# Reshaping a minibinder against a Psychromonas META domain

The binder covers a patch of strands and adjoining loops on a META domain-containing protein from Psychromonas. This surface mixes aromatic rings and small side chains with lysines and an arginine.

Target sequence: MKFIKPILLIFSALSLGACSADMIQNSKIENKAVELSQIQQQWILVSVDKQLIPANIRSKLTISAGAKATGTLGCNHFFGAIKLQNNKFKIDKIASTRKMCTGQGNEIEMIVSTVLGNWSELLVNTDKLTLIGQIHRLEYKITP

Starting binder, 64 residues: NIDFSNPDDIIEVLKEIMKGAEERLDPEVLDIIIDYLEDIIEGPIDPEEVIEMVEFLYDFVFGD

The two are predicted to dock like this:
Amino acid sequence: MKFIKPILLIFSALSLGACSADMIQNSKIENKAVELSQIQQQWILVSVDKQLIPANIRSKLTISAGAKATGTLGCNHFFGAIKLQNNKFKIDKIASTRKMCTGQGNEIEMIVSTVLGNWSELLVNTDKLTLIGQIHRLEYKITP
Amino acid sequence: NIDFSNPDDIIEVLKEIMKGAEERLDPEVLDIIIDYLEDIIEGPIDPEEVIEMVEFLYDFVFGD
């Protein structure tokens, strides 16, 4: 009778007191920041710098699970990885075809690729997505 | 990892990437990737650009 080998599971006593003041209050409380899942839809570009784009240009931005972006810049297809941080949006790795567009398509393509490839401010509501870049702004609507 | 100095290894990785894309991505996205690859093949082919393209596609298809 005696097997008392009380364990010494002590260890654990590391709780010296909660020092971890890591409690933080760094609130990301603006957790109402836009989450990527809230914009996972097909978006069609309707204006650049508050001017309607030509009706024959279909510039599309599709946002998918896994932070994937695909679509059309002006006439070229593209795909890439999305970064979304503090309501700022960028496509970090973007690949596209390299065709020459017709009409105003080359200008639209350059503007769209510049805004998408750099950080922009993201604003979104139920049916409108706006990207405010450093020089240009893009407005998208949900694809019907 | 893959030996990118061996052309056969690059082809095998591309086959794996396209199989993964077919399984994981919507058909419209797969069509965009195919169109991109066709455009690249029609132009001058630089081995370093091919390696970068393969790494980018791998991350796009399989990355989170």

All structures and outcomes here are computed predictions, untested by experiment.

At the outset, the binder's second helix lays Val29, Ile32 and Tyr36 against target Thr70, His77 and Phe79, respectively. Its third helix surrounds the same Phe79 with Phe56, Leu57 and Phe60. Each round changes the working design, the best binder so far, and is judged against it.

## Round 1: Leucine in place of Phe60

This substitution reduces predicted affinity. Phe60 rests against target Lys68, Phe79 and Gly80, and its backbone hydrogen-bonds to Lys68. With leucine, the binder has no reliable placement, suggesting that this spot needs a broad, flat ring.

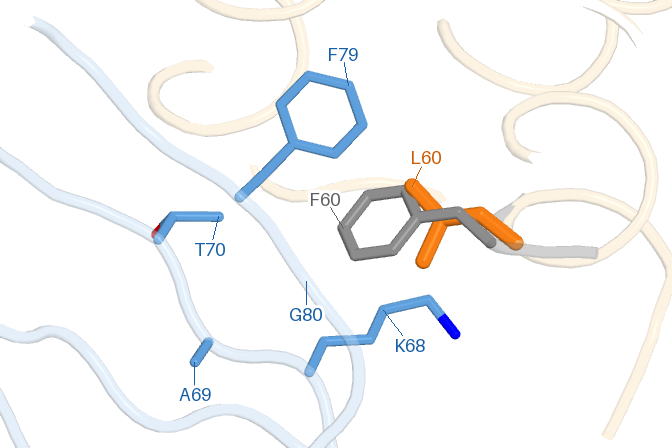
Leucine (orange) in place of Phe60 (gray), overlaid on the earlier pose beside target Lys68 and Phe79 (blue). These views use one predicted model apiece and draw its polar contacts as dashes; a bond that most other predictions lack is treated as absent in the text.

## Round 2: Phenylalanine in place of Tyr36, alanine in place of Val54

Predicted binding moves downward. Tyr36 touches target Phe79, Ala95 and Ser96, whereas Val54, in the third helix, makes no lasting contact. The variant's position is uncertain, and either change could be responsible.

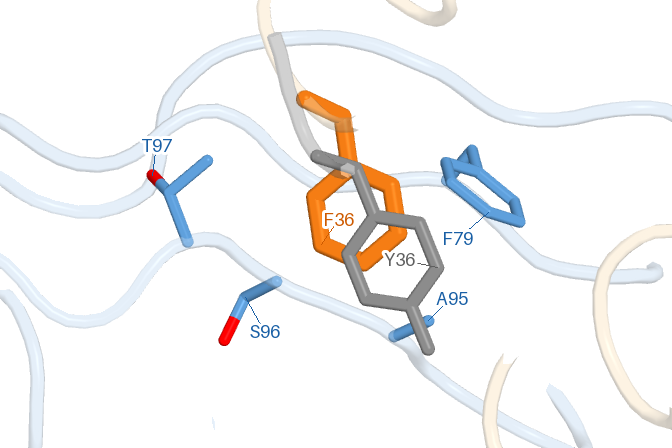
Phenylalanine in place of Tyr36, near target Phe79, Ala95 and Ser96.

## Round 3: Alanine in place of Val29, methionine in place of Phe60

With these changes, affinity is expected to decrease. Alanine shortens the side chain that meets target Thr70, and methionine puts a flexible chain where a ring met target Phe79. No dependable complex emerges to separate their effects.

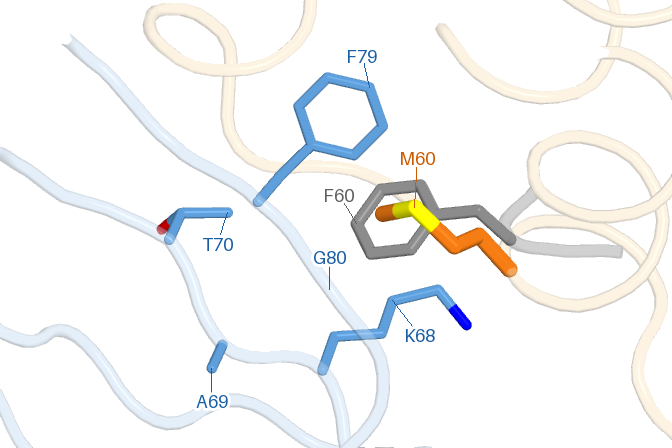
Methionine in place of Phe60, overlaid on the earlier pose beside target Lys68 and Phe79.

## Round 4: Leucine in place of Tyr36, asparagine in place of Leu57

Adding this pair loosens the working design's predicted grip. Both original residues lean on target Phe79, so losing a ring and introducing a polar amide may erode its hydrophobic cover. The variant cannot be placed reliably.

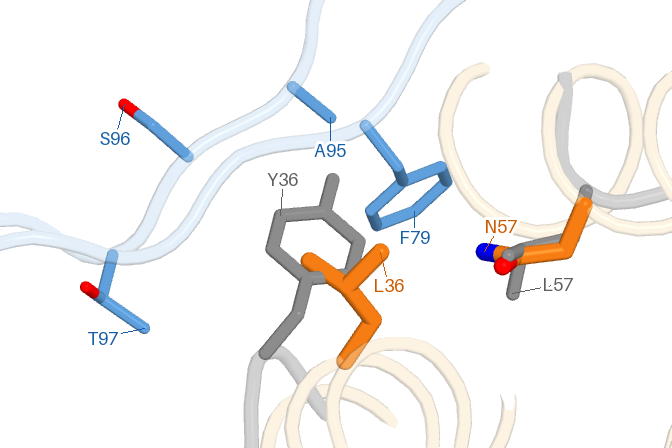
Leucine and asparagine in place of Tyr36 and Leu57, overlaid on the earlier pose near target Phe79.

## Round 5: Histidine in place of Ile32, threonine in place of Phe60

These substitutions lower computed affinity. More polar side chains replace the hydrophobic ones lying against target His77 and Phe79, and no clear binding arrangement remains.

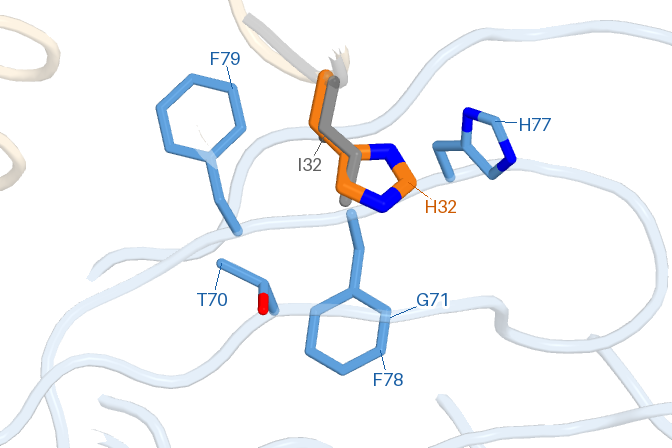
Histidine in place of Ile32, overlaid on the earlier pose near target Thr70 and His77.

## Round 6: Aspartate in place of Glu28

Predicted binding stays about level. Neither acid makes a persistent target contact from this second-helix position, and Glu28 is retained.

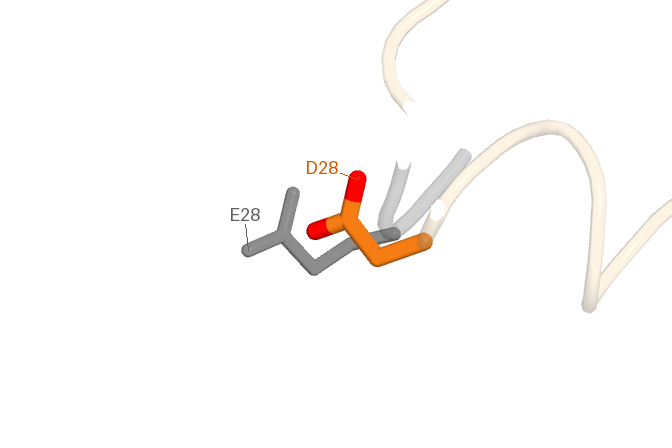
Aspartate in place of Glu28, with no target residue close enough to show.

## Round 7: Phenylalanine in place of Tyr36

With this change alone, affinity is expected to fall. Only a hydroxyl is removed, yet the binder no longer settles convincingly on the target. The hydroxyl appears to matter, though tyrosine's packing against target Phe79, Ala95 and Ser96 does not explain why.

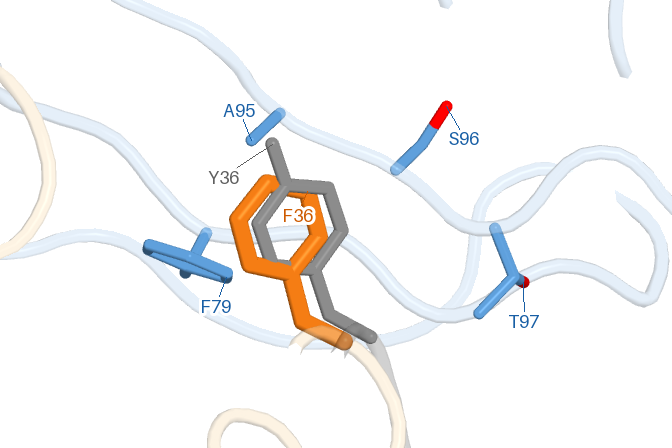
Phenylalanine in place of Tyr36, overlaid on the earlier pose near target Phe79 and Ser96.

## Round 8: Arginine in place of Phe56

This change greatly tightens the predicted grip. Phenylalanine lay against target Phe79, Lys93 and Ala95; arginine keeps the Ala95 contact and hydrogen-bonds to the backbone of target Ile94. A long hydrogen-bond donor probably suits this loop better than a ring does. Binder Asp35 and Phe60 also gain contacts with target Thr97 and Thr70, respectively. Arg56 is carried forward.

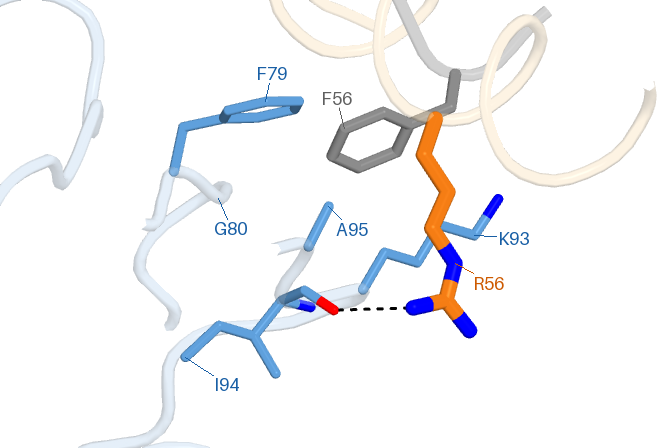
Arginine in place of Phe56, near target Lys93, Ile94 and Ala95.

## Round 9: Tyrosine in place of Leu25, leucine in place of Ile32

The pair reduces predicted affinity. In a binder loop, Tyr25 trades packing against target Lys68 for a hydrogen bond. Leu32 keeps isoleucine's contacts with target Thr70 and His77 and adds Phe78 and Phe79. The loss is unexplained, a reminder that extra contacts need not help.

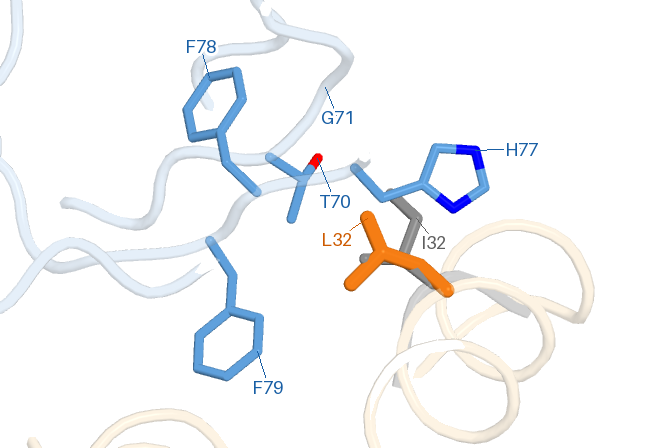
Leucine in place of Ile32, near target Thr70, His77 and Phe79.

## Round 10: Proline in place of Ile32

Predicted binding drops sharply. Proline still touches target Thr70 but loses His77. Farther along, binder Asp35 loses its salt bridge to target Lys99, and Asp39 its hydrogen bond to the backbone of target Arg98. Lacking an amide hydrogen, proline plausibly distorts the helix.

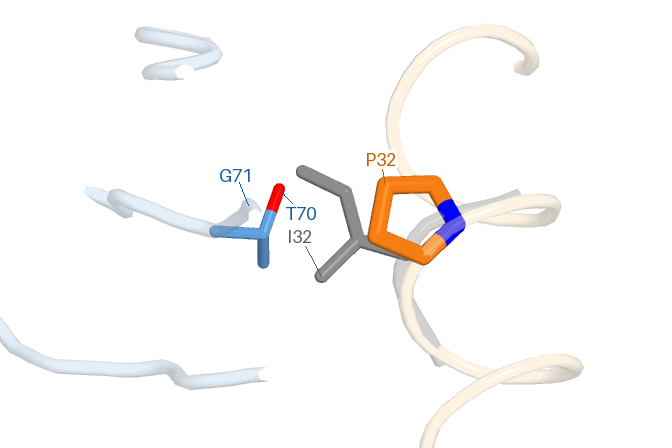
Proline in place of Ile32, near target Thr70 and Gly71, with the old binder overlaid on the new pose.

## Round 11: Tyrosine in place of Arg56

Affinity is expected to decrease greatly. Tyrosine rests on target Lys93 without arginine's bond to the Ile94 backbone, and binder Asp59 loses its salt bridge to that lysine. This supports the inference that the loop favors arginine's reach and bonding over aromatic bulk.

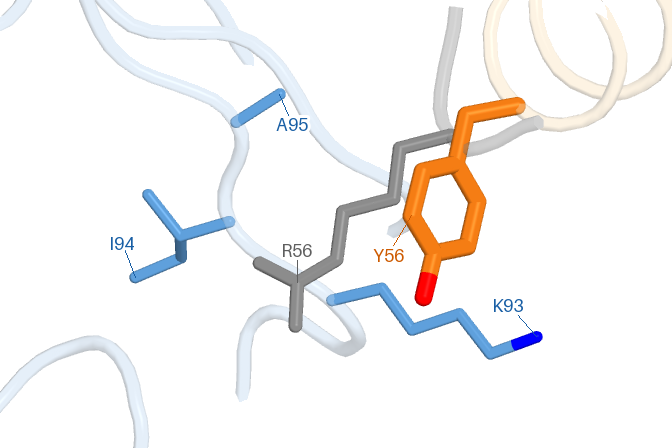
Tyrosine in place of Arg56, near target Lys93, Ile94 and Ala95.

## Round 12: Leucine in place of Phe60

Grafted onto the present working design, leucine greatly loosens the modelled grip. Without the ring that spans target Lys68, Thr70, Phe79 and Gly80, placement again becomes unreliable. Arg56 apparently cannot compensate.

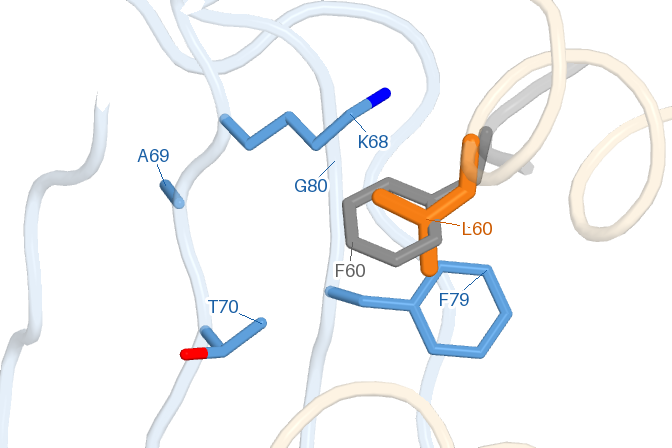
Leucine in place of Phe60, overlaid on the earlier pose beside target Lys68, Thr70 and Phe79.

## Round 13: Histidine in place of Tyr36, glutamine in place of Met53

These substitutions strongly reduce predicted affinity and leave the complex ill-defined. Met53, in the third helix, only grazes target Arg98. Losing Tyr36 from target Phe79, Ala95 and Ser96 seems the likelier cause, although this round does not isolate it.

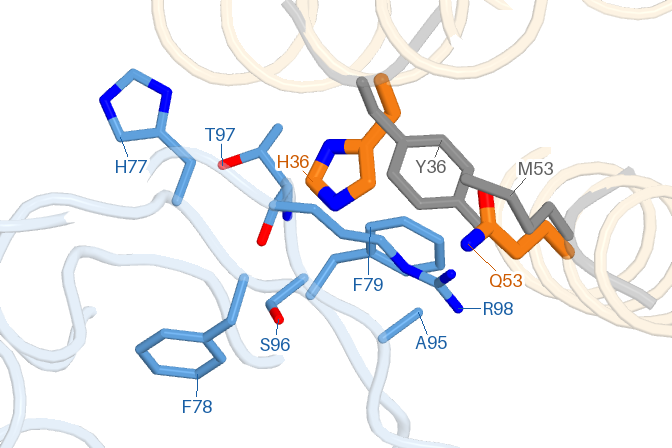
Histidine and glutamine in place of Tyr36 and Met53, near target Phe79, Ser96 and Arg98.

## Round 14: Methionine in place of Leu25, arginine in place of Gly43

Predicted binding moves upward. Met25 preserves leucine's contact with target Lys68. Arg43 lies against target Arg98 despite their like charges, where glycine had no regular partner. Either loop change could supply the gain, and both are kept.

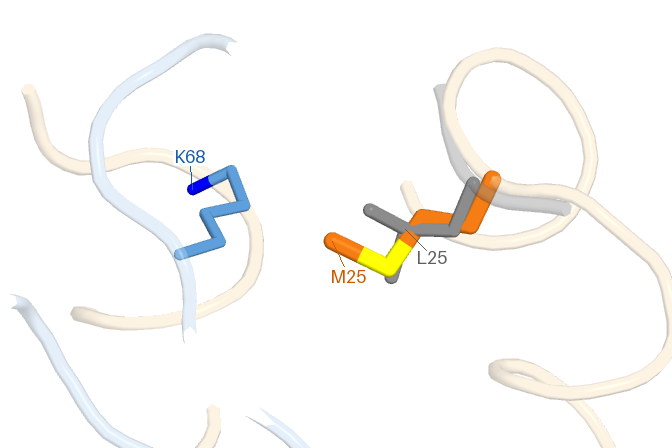
Methionine in place of Leu25, beside target Lys68.

## Round 15: Aspartate in place of Glu49, arginine in place of Met53

With these third-helix changes, affinity is expected to increase. Asp49 keeps glutamate's salt bridge to target Arg98 but not its packing. Unlike Met53, Arg53 rests steadily against that arginine and hydrogen-bonds to the backbone of target Ser96; the nearby acid may soften the charge repulsion. Binder Arg43 leaves Arg98 and now lies against target Lys99. Both changes are kept, their separate shares unknown.

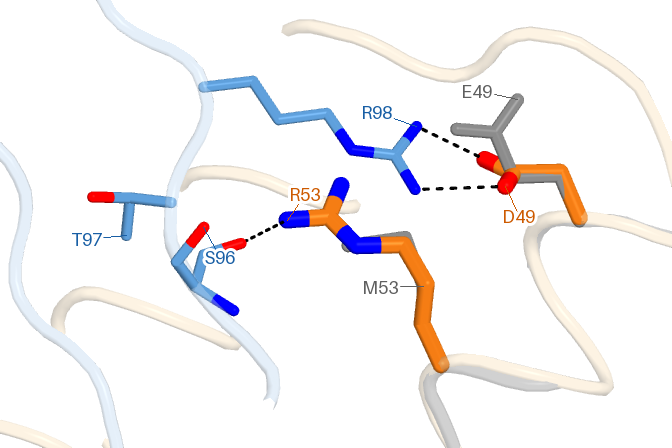
Aspartate and arginine in place of Glu49 and Met53, near target Ser96 and Arg98, with the old binder overlaid on the new pose.

## Round 16: Methionine in place of Arg43, phenylalanine in place of Leu57

Adding these weakens the predicted grip. Met43 gives up arginine's contact with target Lys99 and merely brushes Arg98, while Phe57 meets target Phe79 as leucine did. Lost loop packing or added bulk could be responsible.

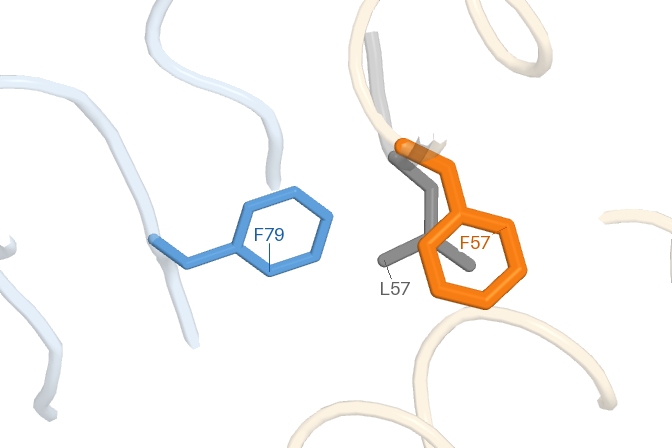
Phenylalanine in place of Leu57, beside target Phe79.

## Round 17: Aspartate in place of Glu28, leucine in place of Phe60

The pair greatly reduces computed affinity. Glu28 by now hydrogen-bonds to target Gln42 and forms a salt bridge with target Lys60; the shorter aspartate keeps only the hydrogen bond. Binder Leu60 retains the backbone bond to target Lys68, but of the ring's four packing partners only Phe79 remains. Earlier rounds suggest that leucine accounts for much of the loss.

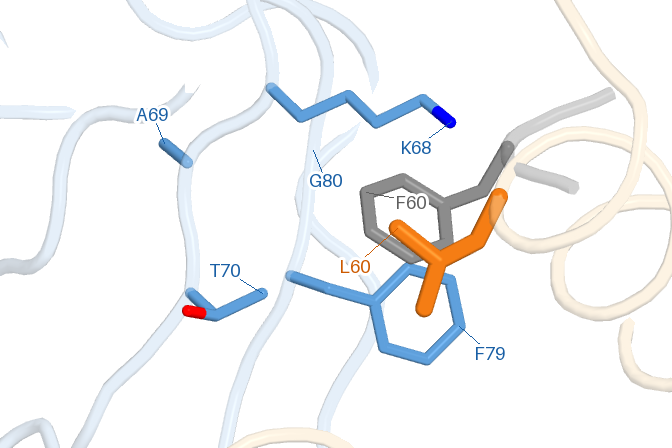
Leucine in place of Phe60, near target Lys68, Thr70, Phe79 and Gly80.

## Round 18: Glutamate in place of Asp59

Predicted binding shows no clear shift. Either acid reaches from the third helix to form a salt bridge with target Lys93, so the extra length seems to add little. Asp59 stays.

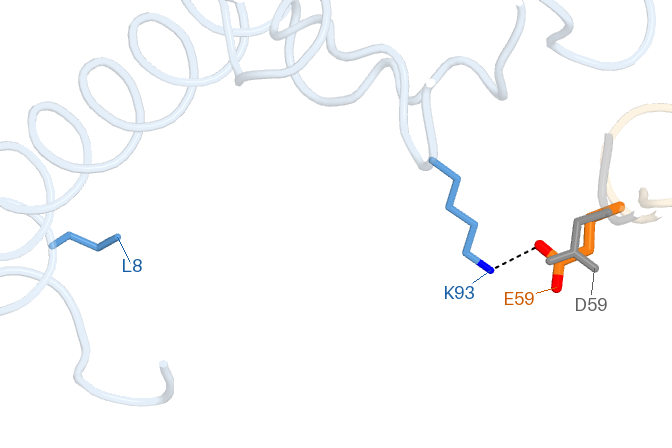
Glutamate in place of Asp59, near target Leu8 and Lys93.

## What this target wants from a binder

The best design, from round 15, carries Met25, Arg43, Asp49, Arg53 and Arg56. It is predicted to bind far better than the starting binder, through a confidently modelled interface.

Final sequence: NIDFSNPDDIIEVLKEIMKGAEERMDPEVLDIIIDYLEDIIERPIDPEDVIERVERLYDFVFGD

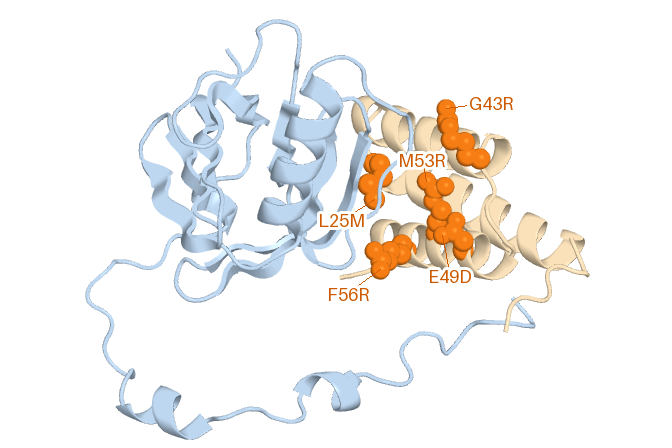
The final complex, with the target pale blue, the binder pale orange and the changed side chains as orange spheres.

The predictions favor an aromatic core around target Phe79, built from binder Phe60 and Tyr36, hydroxyl included. Leu57 adjoins this core, while Val29 and Ile32 supply branched hydrophobic cover for target Thr70 and His77.

Along the target loop from Lys93 to Lys99, they favor side chains that hydrogen-bond to the backbone. Binder Arg56 is the clearest case, joined by Arg53 and Asp39. Around the rim, binder acids at positions 28, 35, 49 and 59 pair with target Lys60, Lys99, Arg98 and Lys93, respectively, and Met25 and Arg43 are favored as a pair in the binder's loops.

The predictions argue against replacing the rings at binder positions 36 and 60, putting a ring at 56, or interrupting the second helix with proline at 32.